The starting design was a helical minibinder of 81 residues, directed at a putative adenine-specific methylase, or possibly one domain of it.

Target sequence: MKNRNLNHKDDWKTPDDLYMQLNEEFNFDFDPCPYMHNVEKWNGLEISWGQRNFVNPPYSRKLKDAFVKKAIYESKKNKLCVLLIPVSTSTILFHDFILPNQKEIRFIRGRVKFEGYNTKNEYVRNKVGMHDSMIIVLK

Starting binder sequence: MEEEIKKEAFKNLEELIKEVEKKTKNKKLVKKMKRKIRKIKEPHGAISEFMYFARILGLEEFFEGAYDIAYEYMKKLEELE

In silico complex, binder last:
Amino acid sequence: MKNRNLNHKDDWKTPDDLYMQLNEEFNFDFDPCPYMHNVEKWNGLEISWGQRNFVNPPYSRKLKDAFVKKAIYESKKNKLCVLLIPVSTSTILFHDFILPNQKEIRFIRGRVKFEGYNTKNEYVRNKVGMHDSMIIVLK
Amino acid sequence: MEEEIKKEAFKNLEELIKEVEKKTKNKKLVKKMKRKIRKIKEPHGAISEFMYFARILGLEEFFEGAYDIAYEYMKKLEELE
Repeated sequence: MKNRNLNHKDDWKTPDDLYMQLNEEFNFDFDPCPYMHNVEKWNGLEISWGQRNFVNPPYSRKLKDAFVKKAIYESKKNKLCVLLIPVSTSTILFHDFILPNQKEIRFIRGRVKFEGYNTKNEYVRNKVGMHDSMIIVLK
Repeated sequence: MEEEIKKEAFKNLEELIKEVEKKTKNKKLVKKMKRKIRKIKEPHGAISEFMYFARILGLEEFFEGAYDIAYEYMKKLEELE
């Protein structure tokens, strides 16, 4: 079964294999942005994080920026934070917040090529992925 | 009092884990989940790891229960203030 991503919506989820690989390496004990967002019962910006955190935030600009800044704050408390976010190297977030505080940046090989039905119910494939991803280790 | 509130959250999470065990044939992944969660001392961390394993198992139906446990845990902590 092919990629289910559609042309007009680009909210991406972390691939299960990638999470499991990172979890074997870092042994995460906390995720401030659990799947299926429920901010009324779980607000990752307002609760204390764990010692080894996996952070795959919402990719809207405001929420992504907030979680990156929170992760930097938590890392200064001697906590490991491993972020999975889109590659965007021309931004103030990257140059003024990520670069000065990162211990390691990893660029994930390959881009997601999506397939799916467009708004005319036509099957489209081999679209260039919506973003490249990077892993940022803060410690 | 805070420790009793944490123990209650972990007890409720264990009940969800038992329900997950009934719903899946992937016993290896459930065992890995249980090992991982039992090493986590803070309920939010344990709940977030539970939700990741439930997602991998295709059992997102348990997310609402997990969020309910997290909500009750925070509500009881706030009442200590």

All structures and binding effects described here were computed, and none was measured.

The binder's third helix lay across the target's Asp16, Tyr19, Asp31, Pro34 and Trp42. Its fourth helix followed a target loop containing Tyr35, Met36 and Lys41, while its second reached the target's Asn23, Glu24 and Asn27. Each step mutated the reference, meaning the best design so far, and was judged against it.

The first step mutated Glu60 to Met in the binder's fourth helix, where the glutamate rested against the target's Met36. The predicted effect on binding was strongly unfavorable, and the starting design remained the reference. No reliable pose emerged. Methionine might seem a natural neighbor for another methionine, and the old contact does not explain so large a loss.

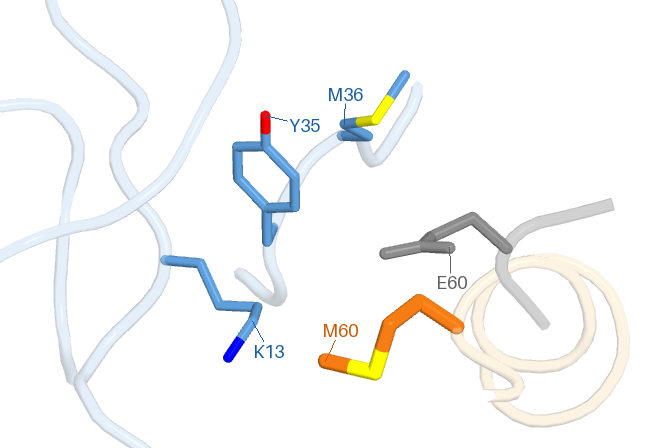
Glu60 to Met near the target's Tyr35 and Met36, with the old side chain gray, the new one orange and target residues blue. These views use one predicted model apiece and draw its polar contacts as dashes; only those that persist from model to model count as bonds in the text.

Step 2 combined Met51 to Leu, Phe63 to Ile, Tyr67 to Phe and Ala70 to Val. Met51, Tyr67 and Ala70 all touched the target's Trp42, Phe63 lay on its Tyr35 and Met36, and Tyr67 also hydrogen-bonded to the Tyr35 backbone. The variant was predicted to bind far worse and was dropped. Its placement was uncertain. These hydrophobic replacements may have fitted poorly because of their shapes, but none could be blamed individually.

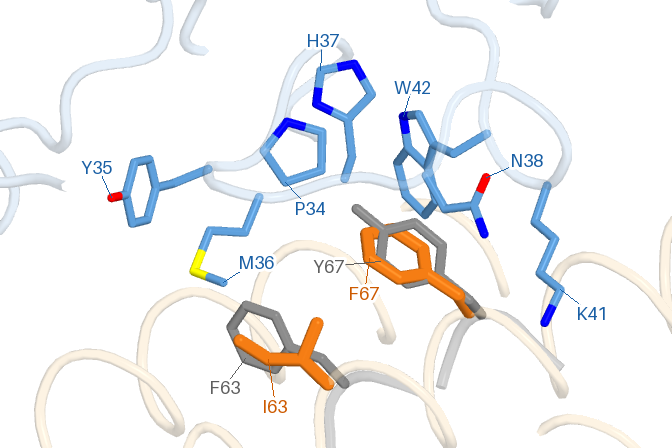
Tyr67 to Phe and Phe63 to Ile beside the target's Tyr35, Met36 and Trp42.

Step 3 mutated Gly45 to Ser, Tyr67 to Gly, Asp68 to Glu and Ala70 to Asp. Gly45 only grazed the target's Asp29 and Phe30, Asp68 formed a salt bridge with its Lys41, and Tyr67 and Ala70 met its Trp42. Applied together, the mutations were predicted to be highly detrimental to binding and were discarded. The complex could not be modelled convincingly. Removing an aromatic ring and putting a charge beside the tryptophan were both plausible causes.

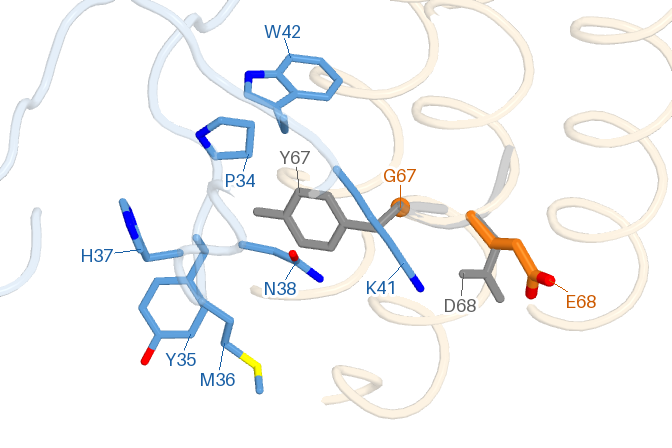
Tyr67 to Gly and Asp68 to Glu near the target's Lys41 and Trp42, with the variant overlaid on the earlier pose.

Step 4 made one mutation, Tyr71 to Leu, at a fourth-helix ring lying against the target's Lys41. Its computed effect was very unfavorable for binding, so the tyrosine stayed. The variant found no dependable position on the target. An aromatic face can support a lysine's long chain and attract its charge, which branched leucine probably could not match.

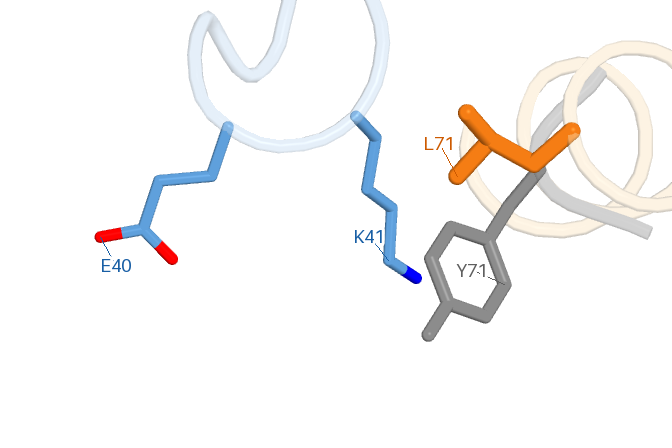
Tyr71 to Leu beside the target's Glu40 and Lys41.

Step 5 brought together Gly45 to Tyr, Arg55 to Asp, Ala70 to Gly and Tyr71 to Lys. Arg55 paired with the target's Asp16 and leaned on its Tyr35, while the other three sat by its Phe30, Trp42 and Lys41, respectively. This variant was dropped, with much weaker binding expected. No trustworthy pose was obtained. In the old arrangement, aspartate would have faced Asp16 and lysine would have faced Lys41, so repulsion may have contributed.

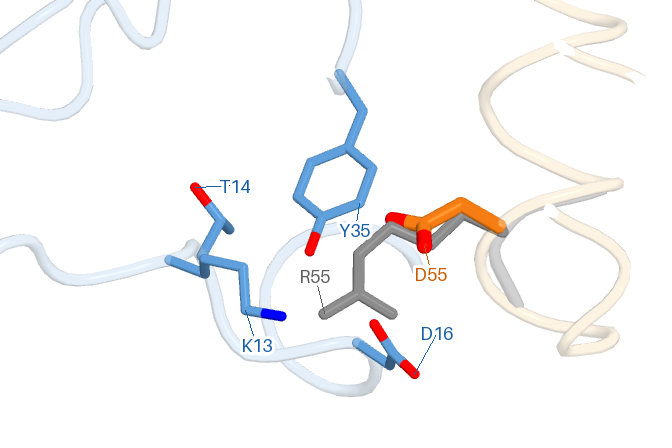
Arg55 to Asp near the target's Asp16 and Tyr35, with the variant overlaid on the earlier pose.

Step 6 mutated Glu49 to Met in the third helix, where the glutamate hydrogen-bonded to the target's Tyr19. The mutation was predicted to benefit binding, and this design became the reference. Met49 settled against the target's Asp29, Phe30 and Asp31, and the binder's Lys36 gained a hydrogen bond to the target's Asn27. Replacing a negative charge near these aspartates with a flexible, neutral chain probably outweighed the lost bond.

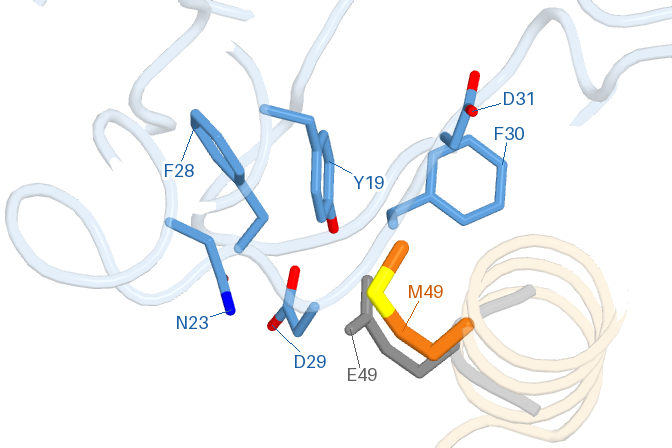
Glu49 to Met among the target's Tyr19, Asp29, Phe30 and Asp31.

Step 7 mutated Met51 to Gln, at a third-helix side chain nestled against the target's Pro34 and Trp42. The modelled effect on binding was strongly unfavorable, and methionine was retained. Gln51 made no consistent contact and the binder shifted. Its Tyr71 reached the target's Trp42, but its Lys36 lost the hydrogen bonds to Asn23, Asn27 and the Phe28 backbone. Glutamine is about as long as methionine, so its polar tip was the likely problem on this nonpolar patch.

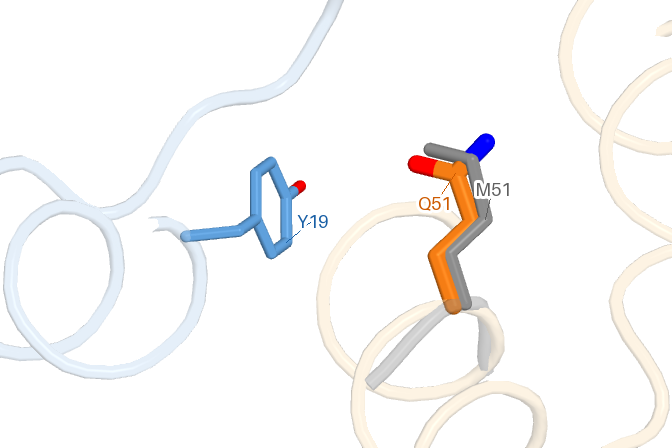
Met51 to Gln with the target's Tyr19, the old binder overlaid on the new pose.

Step 8 combined Ala46 to Leu, Ile47 to Leu, Ser48 to Ala and Ile56 to Trp, all in the binder's third helix. Ala46 brushed the target's Asp29, Ile47 touched its Trp42, Ser48 hydrogen-bonded to its Asp31 backbone, and Ile56 lay by its Met20. Predicted to bind far worse, the variant was set aside. Its pose was unresolved. The missing serine hydroxyl or the added bulk could have been responsible.

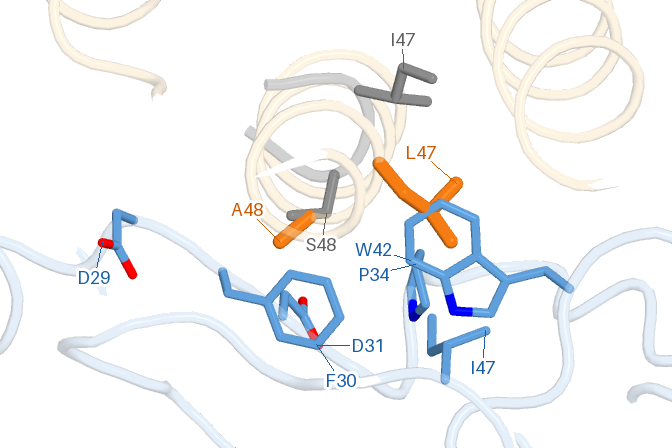
The binder's Ser48 to Ala and Ile47 to Leu near the target's Asp31 and Trp42, with the variant overlaid on the earlier pose.

Step 9 mutated Ile40 to Asn in a binder loop that rested on the target's Asp29. The mutation was predicted to be detrimental to binding and was not kept. Asn40 traded that packing for a hydrogen bond to the Asp29 backbone. A new bond need not be a gain, since polar groups must give up water to form it, and here the isoleucine's packing was apparently worth more.

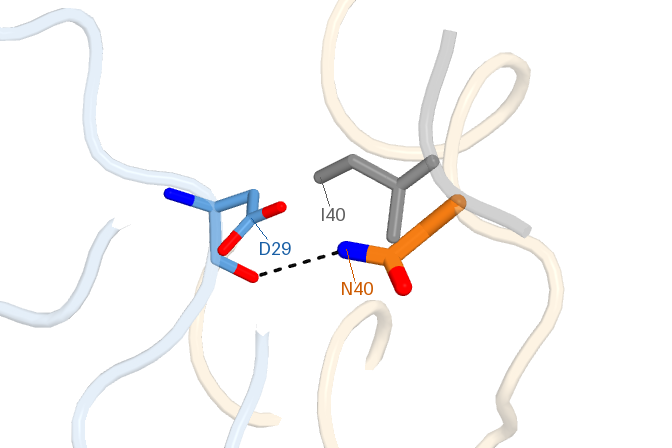
Ile40 to Asn beside the target's Asp29.

Step 10 mutated Phe53 to Tyr, at a third-helix position with no lasting target contact. The predicted effect was favorable for binding, and the new reference carried both Met49 and Tyr53. The tyrosine hydrogen-bonded to the target's Asn23, although the binder's Ile56 lost touch with the target's Asp16. The added hydroxyl probably helped by reaching a polar partner while preserving the ring.

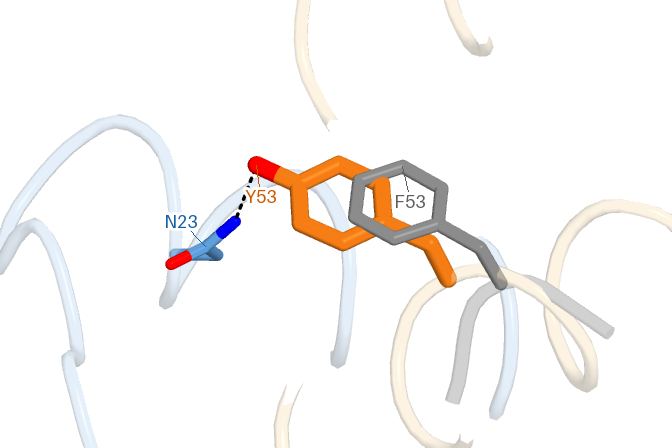
Phe53 to Tyr beside the target's Asn23.

Step 11 mutated Lys36 to Glu, Ser48 to Asn, Tyr53 to Glu and Ala70 to Gly. Lys36 hydrogen-bonded to the target's Asn23, Asn27 and Phe28 backbone, Tyr53 to its Asn23 and Ser48 to its Asp31 backbone, while Ala70 touched its Trp42. The variant was dropped because it was expected to bind much worse. No credible arrangement was found. It had disturbed several hydrogen bonds and added negative charge near an acidic surface, and these effects could not be separated.

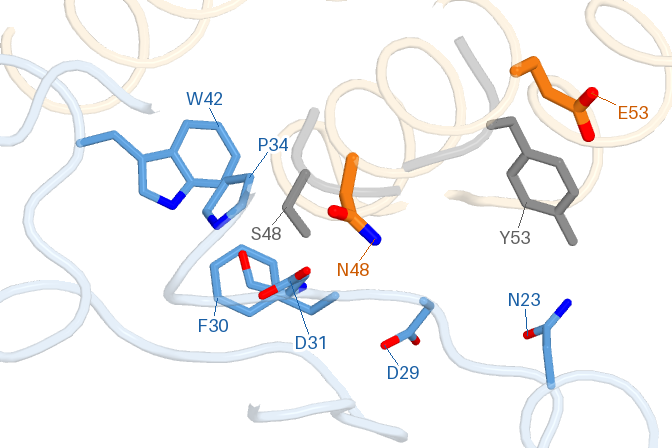
Ser48 to Asn and Tyr53 to Glu near the target's Asn23, Asp31 and Trp42.

Step 12 mutated Tyr52 to Lys in the third helix. The tyrosine lay among the target's Tyr19, Asn23, Phe28 and Phe54 and hydrogen-bonded to the Tyr19 backbone. The mutation was predicted to be roughly neutral for binding, so the reference was unchanged. Lys52 still touched Tyr19 and Phe54 and formed a salt bridge with the target's Asp31, while the binder's Lys32 lost its bridge to the target's Glu24. The gains and losses seem to have balanced.

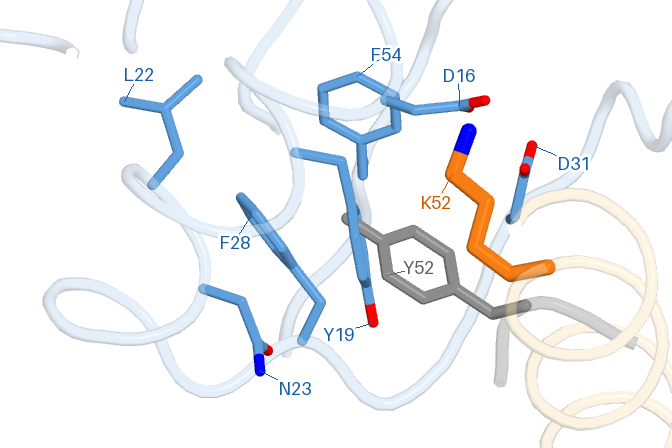
Tyr52 to Lys among the target's Tyr19, Asp31 and Phe54.

Step 13 combined Gly45 to Trp, Ser48 to Tyr, Ala70 to Trp and Tyr71 to Leu. The first three were small residues near the target's Phe30, Asp31 and Trp42, and Tyr71 covered its Lys41. The computed effect was severely unfavorable for binding, and nothing was carried forward. The binder could not be placed with confidence. Large rings may have crowded the interface, though Leu71 alone had already produced a large predicted loss.

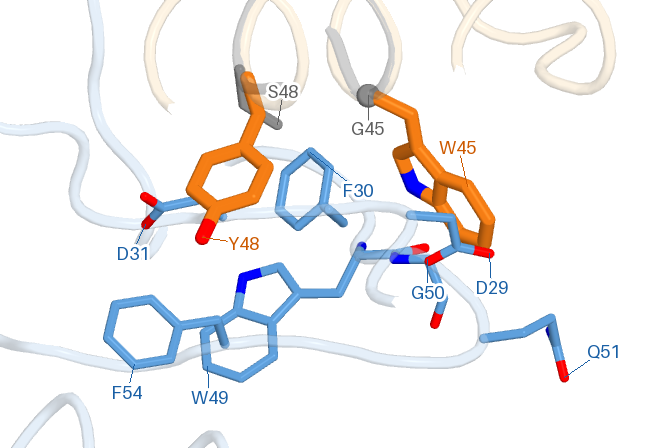
Ser48 to Tyr and Gly45 to Trp near the target's Asp29, Phe30 and Asp31, with the variant overlaid on the earlier pose.

Step 14 tested Tyr67 to Phe by itself. This fourth-helix tyrosine hydrogen-bonded to the backbone of the target's Tyr35 and Met36 and lay against its Asn38, Lys41 and Trp42. The variant was predicted to bind worse and was dropped. Phe67 kept much of the packing but neither hydrogen bond, and the binder's Glu60 came close to the like-charged target Glu115. The hydroxyl probably helped fasten the helix to the target loop.

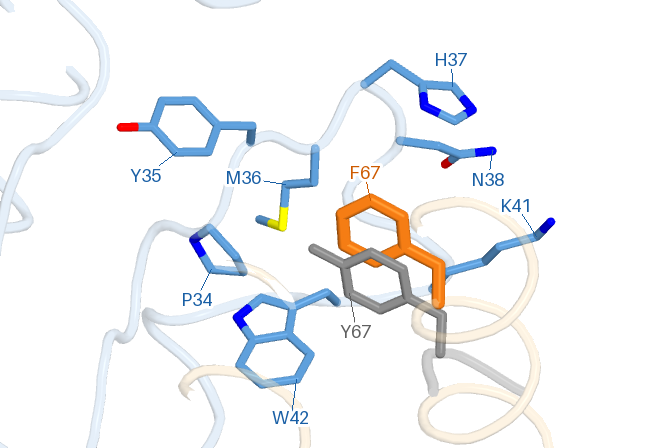
Tyr67 to Phe beside the target's Tyr35, Met36, Lys41 and Trp42.

Step 15 mutated Tyr71 to Trp, again at the ring on the target's Lys41. This was predicted to be detrimental to binding, though less so than leucine had been, and it was rejected. Trp71 still touched Lys41, but the binder's Met49 and Ile56 lost contact with the target's Phe28 and Met20, respectively. An aromatic ring seemed useful here, with the larger one perhaps disturbing how the binder sat.

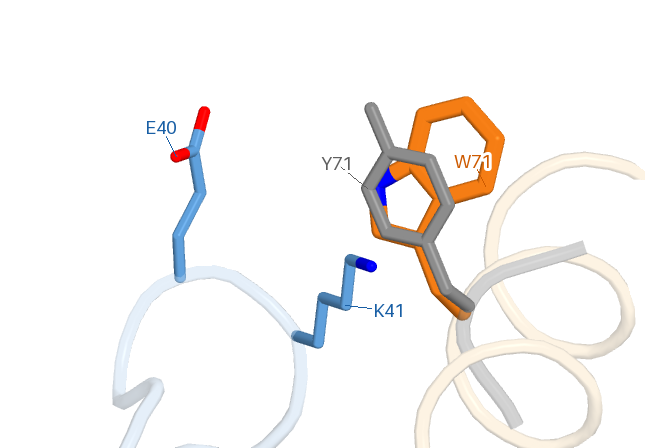
Tyr71 to Trp beside the target's Glu40 and Lys41.

Step 16 mutated the binder's Ile40 to Leu, Ile47 to Tyr, Arg55 to Asp and Asp68 to Gly. The isoleucines touched the target's Asp29 and Trp42, while Arg55 and Asp68 formed salt bridges with its Asp16 and Lys41. The predicted effect was strongly unfavorable for binding, and the reference stood. No reliable pose emerged. Losing both bridges was a reasonable explanation, although neither was tested alone.

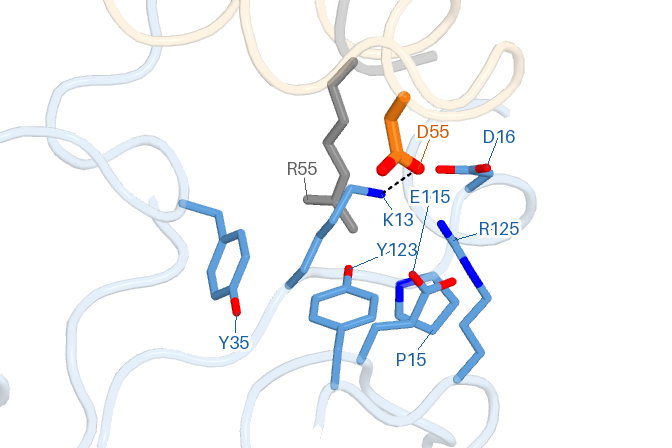
Arg55 to Asp near the target's Lys13, Asp16 and Tyr35.

Step 17 combined His44 to Leu, Tyr52 to Lys, Ile56 to Met and Phe63 to Arg. His44 touched the target's Phe30, Trp42 and Ile47, Tyr52 its Tyr19 and Phe54, Ile56 its Tyr19 and Met20, and Phe63 its Tyr35 and Met36. The variant was predicted to bind better and became the reference. Leu44 stayed on Phe30 and Trp42, Lys52 paired with the target's Asp31, Met56 extended to its Asp16, and Arg63 lay on Tyr35. The binder's Tyr53 now packed against and hydrogen-bonded to Tyr19. Closer packing and more positive charge may have suited this acidic site, but no single mutation could be credited, and Lys52 alone had been about neutral.

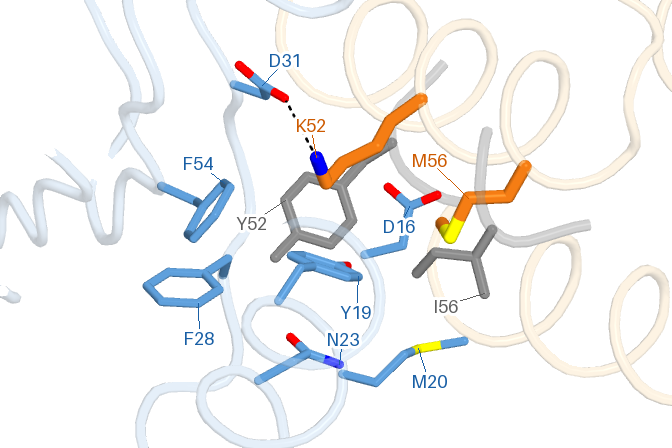
Tyr52 to Lys and Ile56 to Met near the target's Asp16, Tyr19, Met20 and Asp31.

That design was the best overall, carrying Leu44, Met49, Lys52, Tyr53, Met56 and Arg63. It had a confidently modelled interface and was predicted to bind far better than the start.

Final binder sequence: MEEEIKKEAFKNLEELIKEVEKKTKNKKLVKKMKRKIRKIKEPLGAISMFMKYARMLGLEEFREGAYDIAYEYMKKLEELE

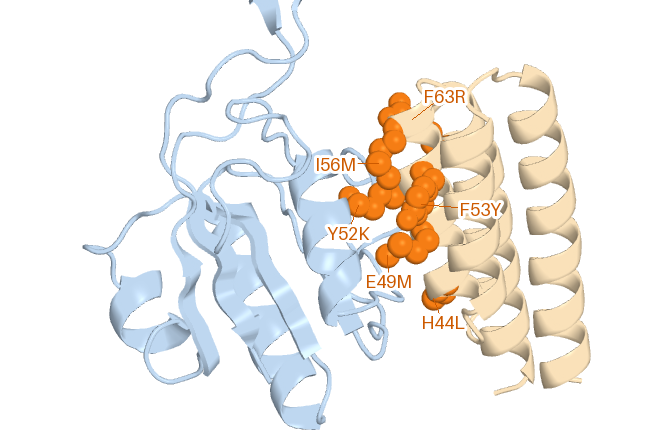
The final complex, with the target pale blue, the binder pale orange and side chains that differ from the start shown as orange spheres.

For this target, the predictions favored nonpolar packing supported by well-placed hydroxyls. The clearest preferences, from single mutations, were for binder Met51 against the target's Pro34 and Trp42, Met49 along its Asp29 to Asp31 stretch, and Ile40 on its Asp29. Tyrosine was favored at binder position 53 near the target's Tyr19 and Asn23, at 67 against the loop backbone, and at 71 on Lys41. Binder Glu60 was also worth keeping, for unclear reasons, while position 52 accepted tyrosine or lysine.

With less certainty, since they changed only in groups, the predictions favored keeping the binder's Lys36 and Ser48 as hydrogen-bond partners, Arg55 and Asp68 opposite the target's Asp16 and Lys41, and small residues at 45 and 70. Leu44, Met56 and Arg63 were supported only as a set with Lys52. The things to avoid were polar replacements at binder positions 40 and 51, loss of the hydroxyl at 67, leucine or tryptophan at 71 and, probably, acidic side chains facing the target's aspartates.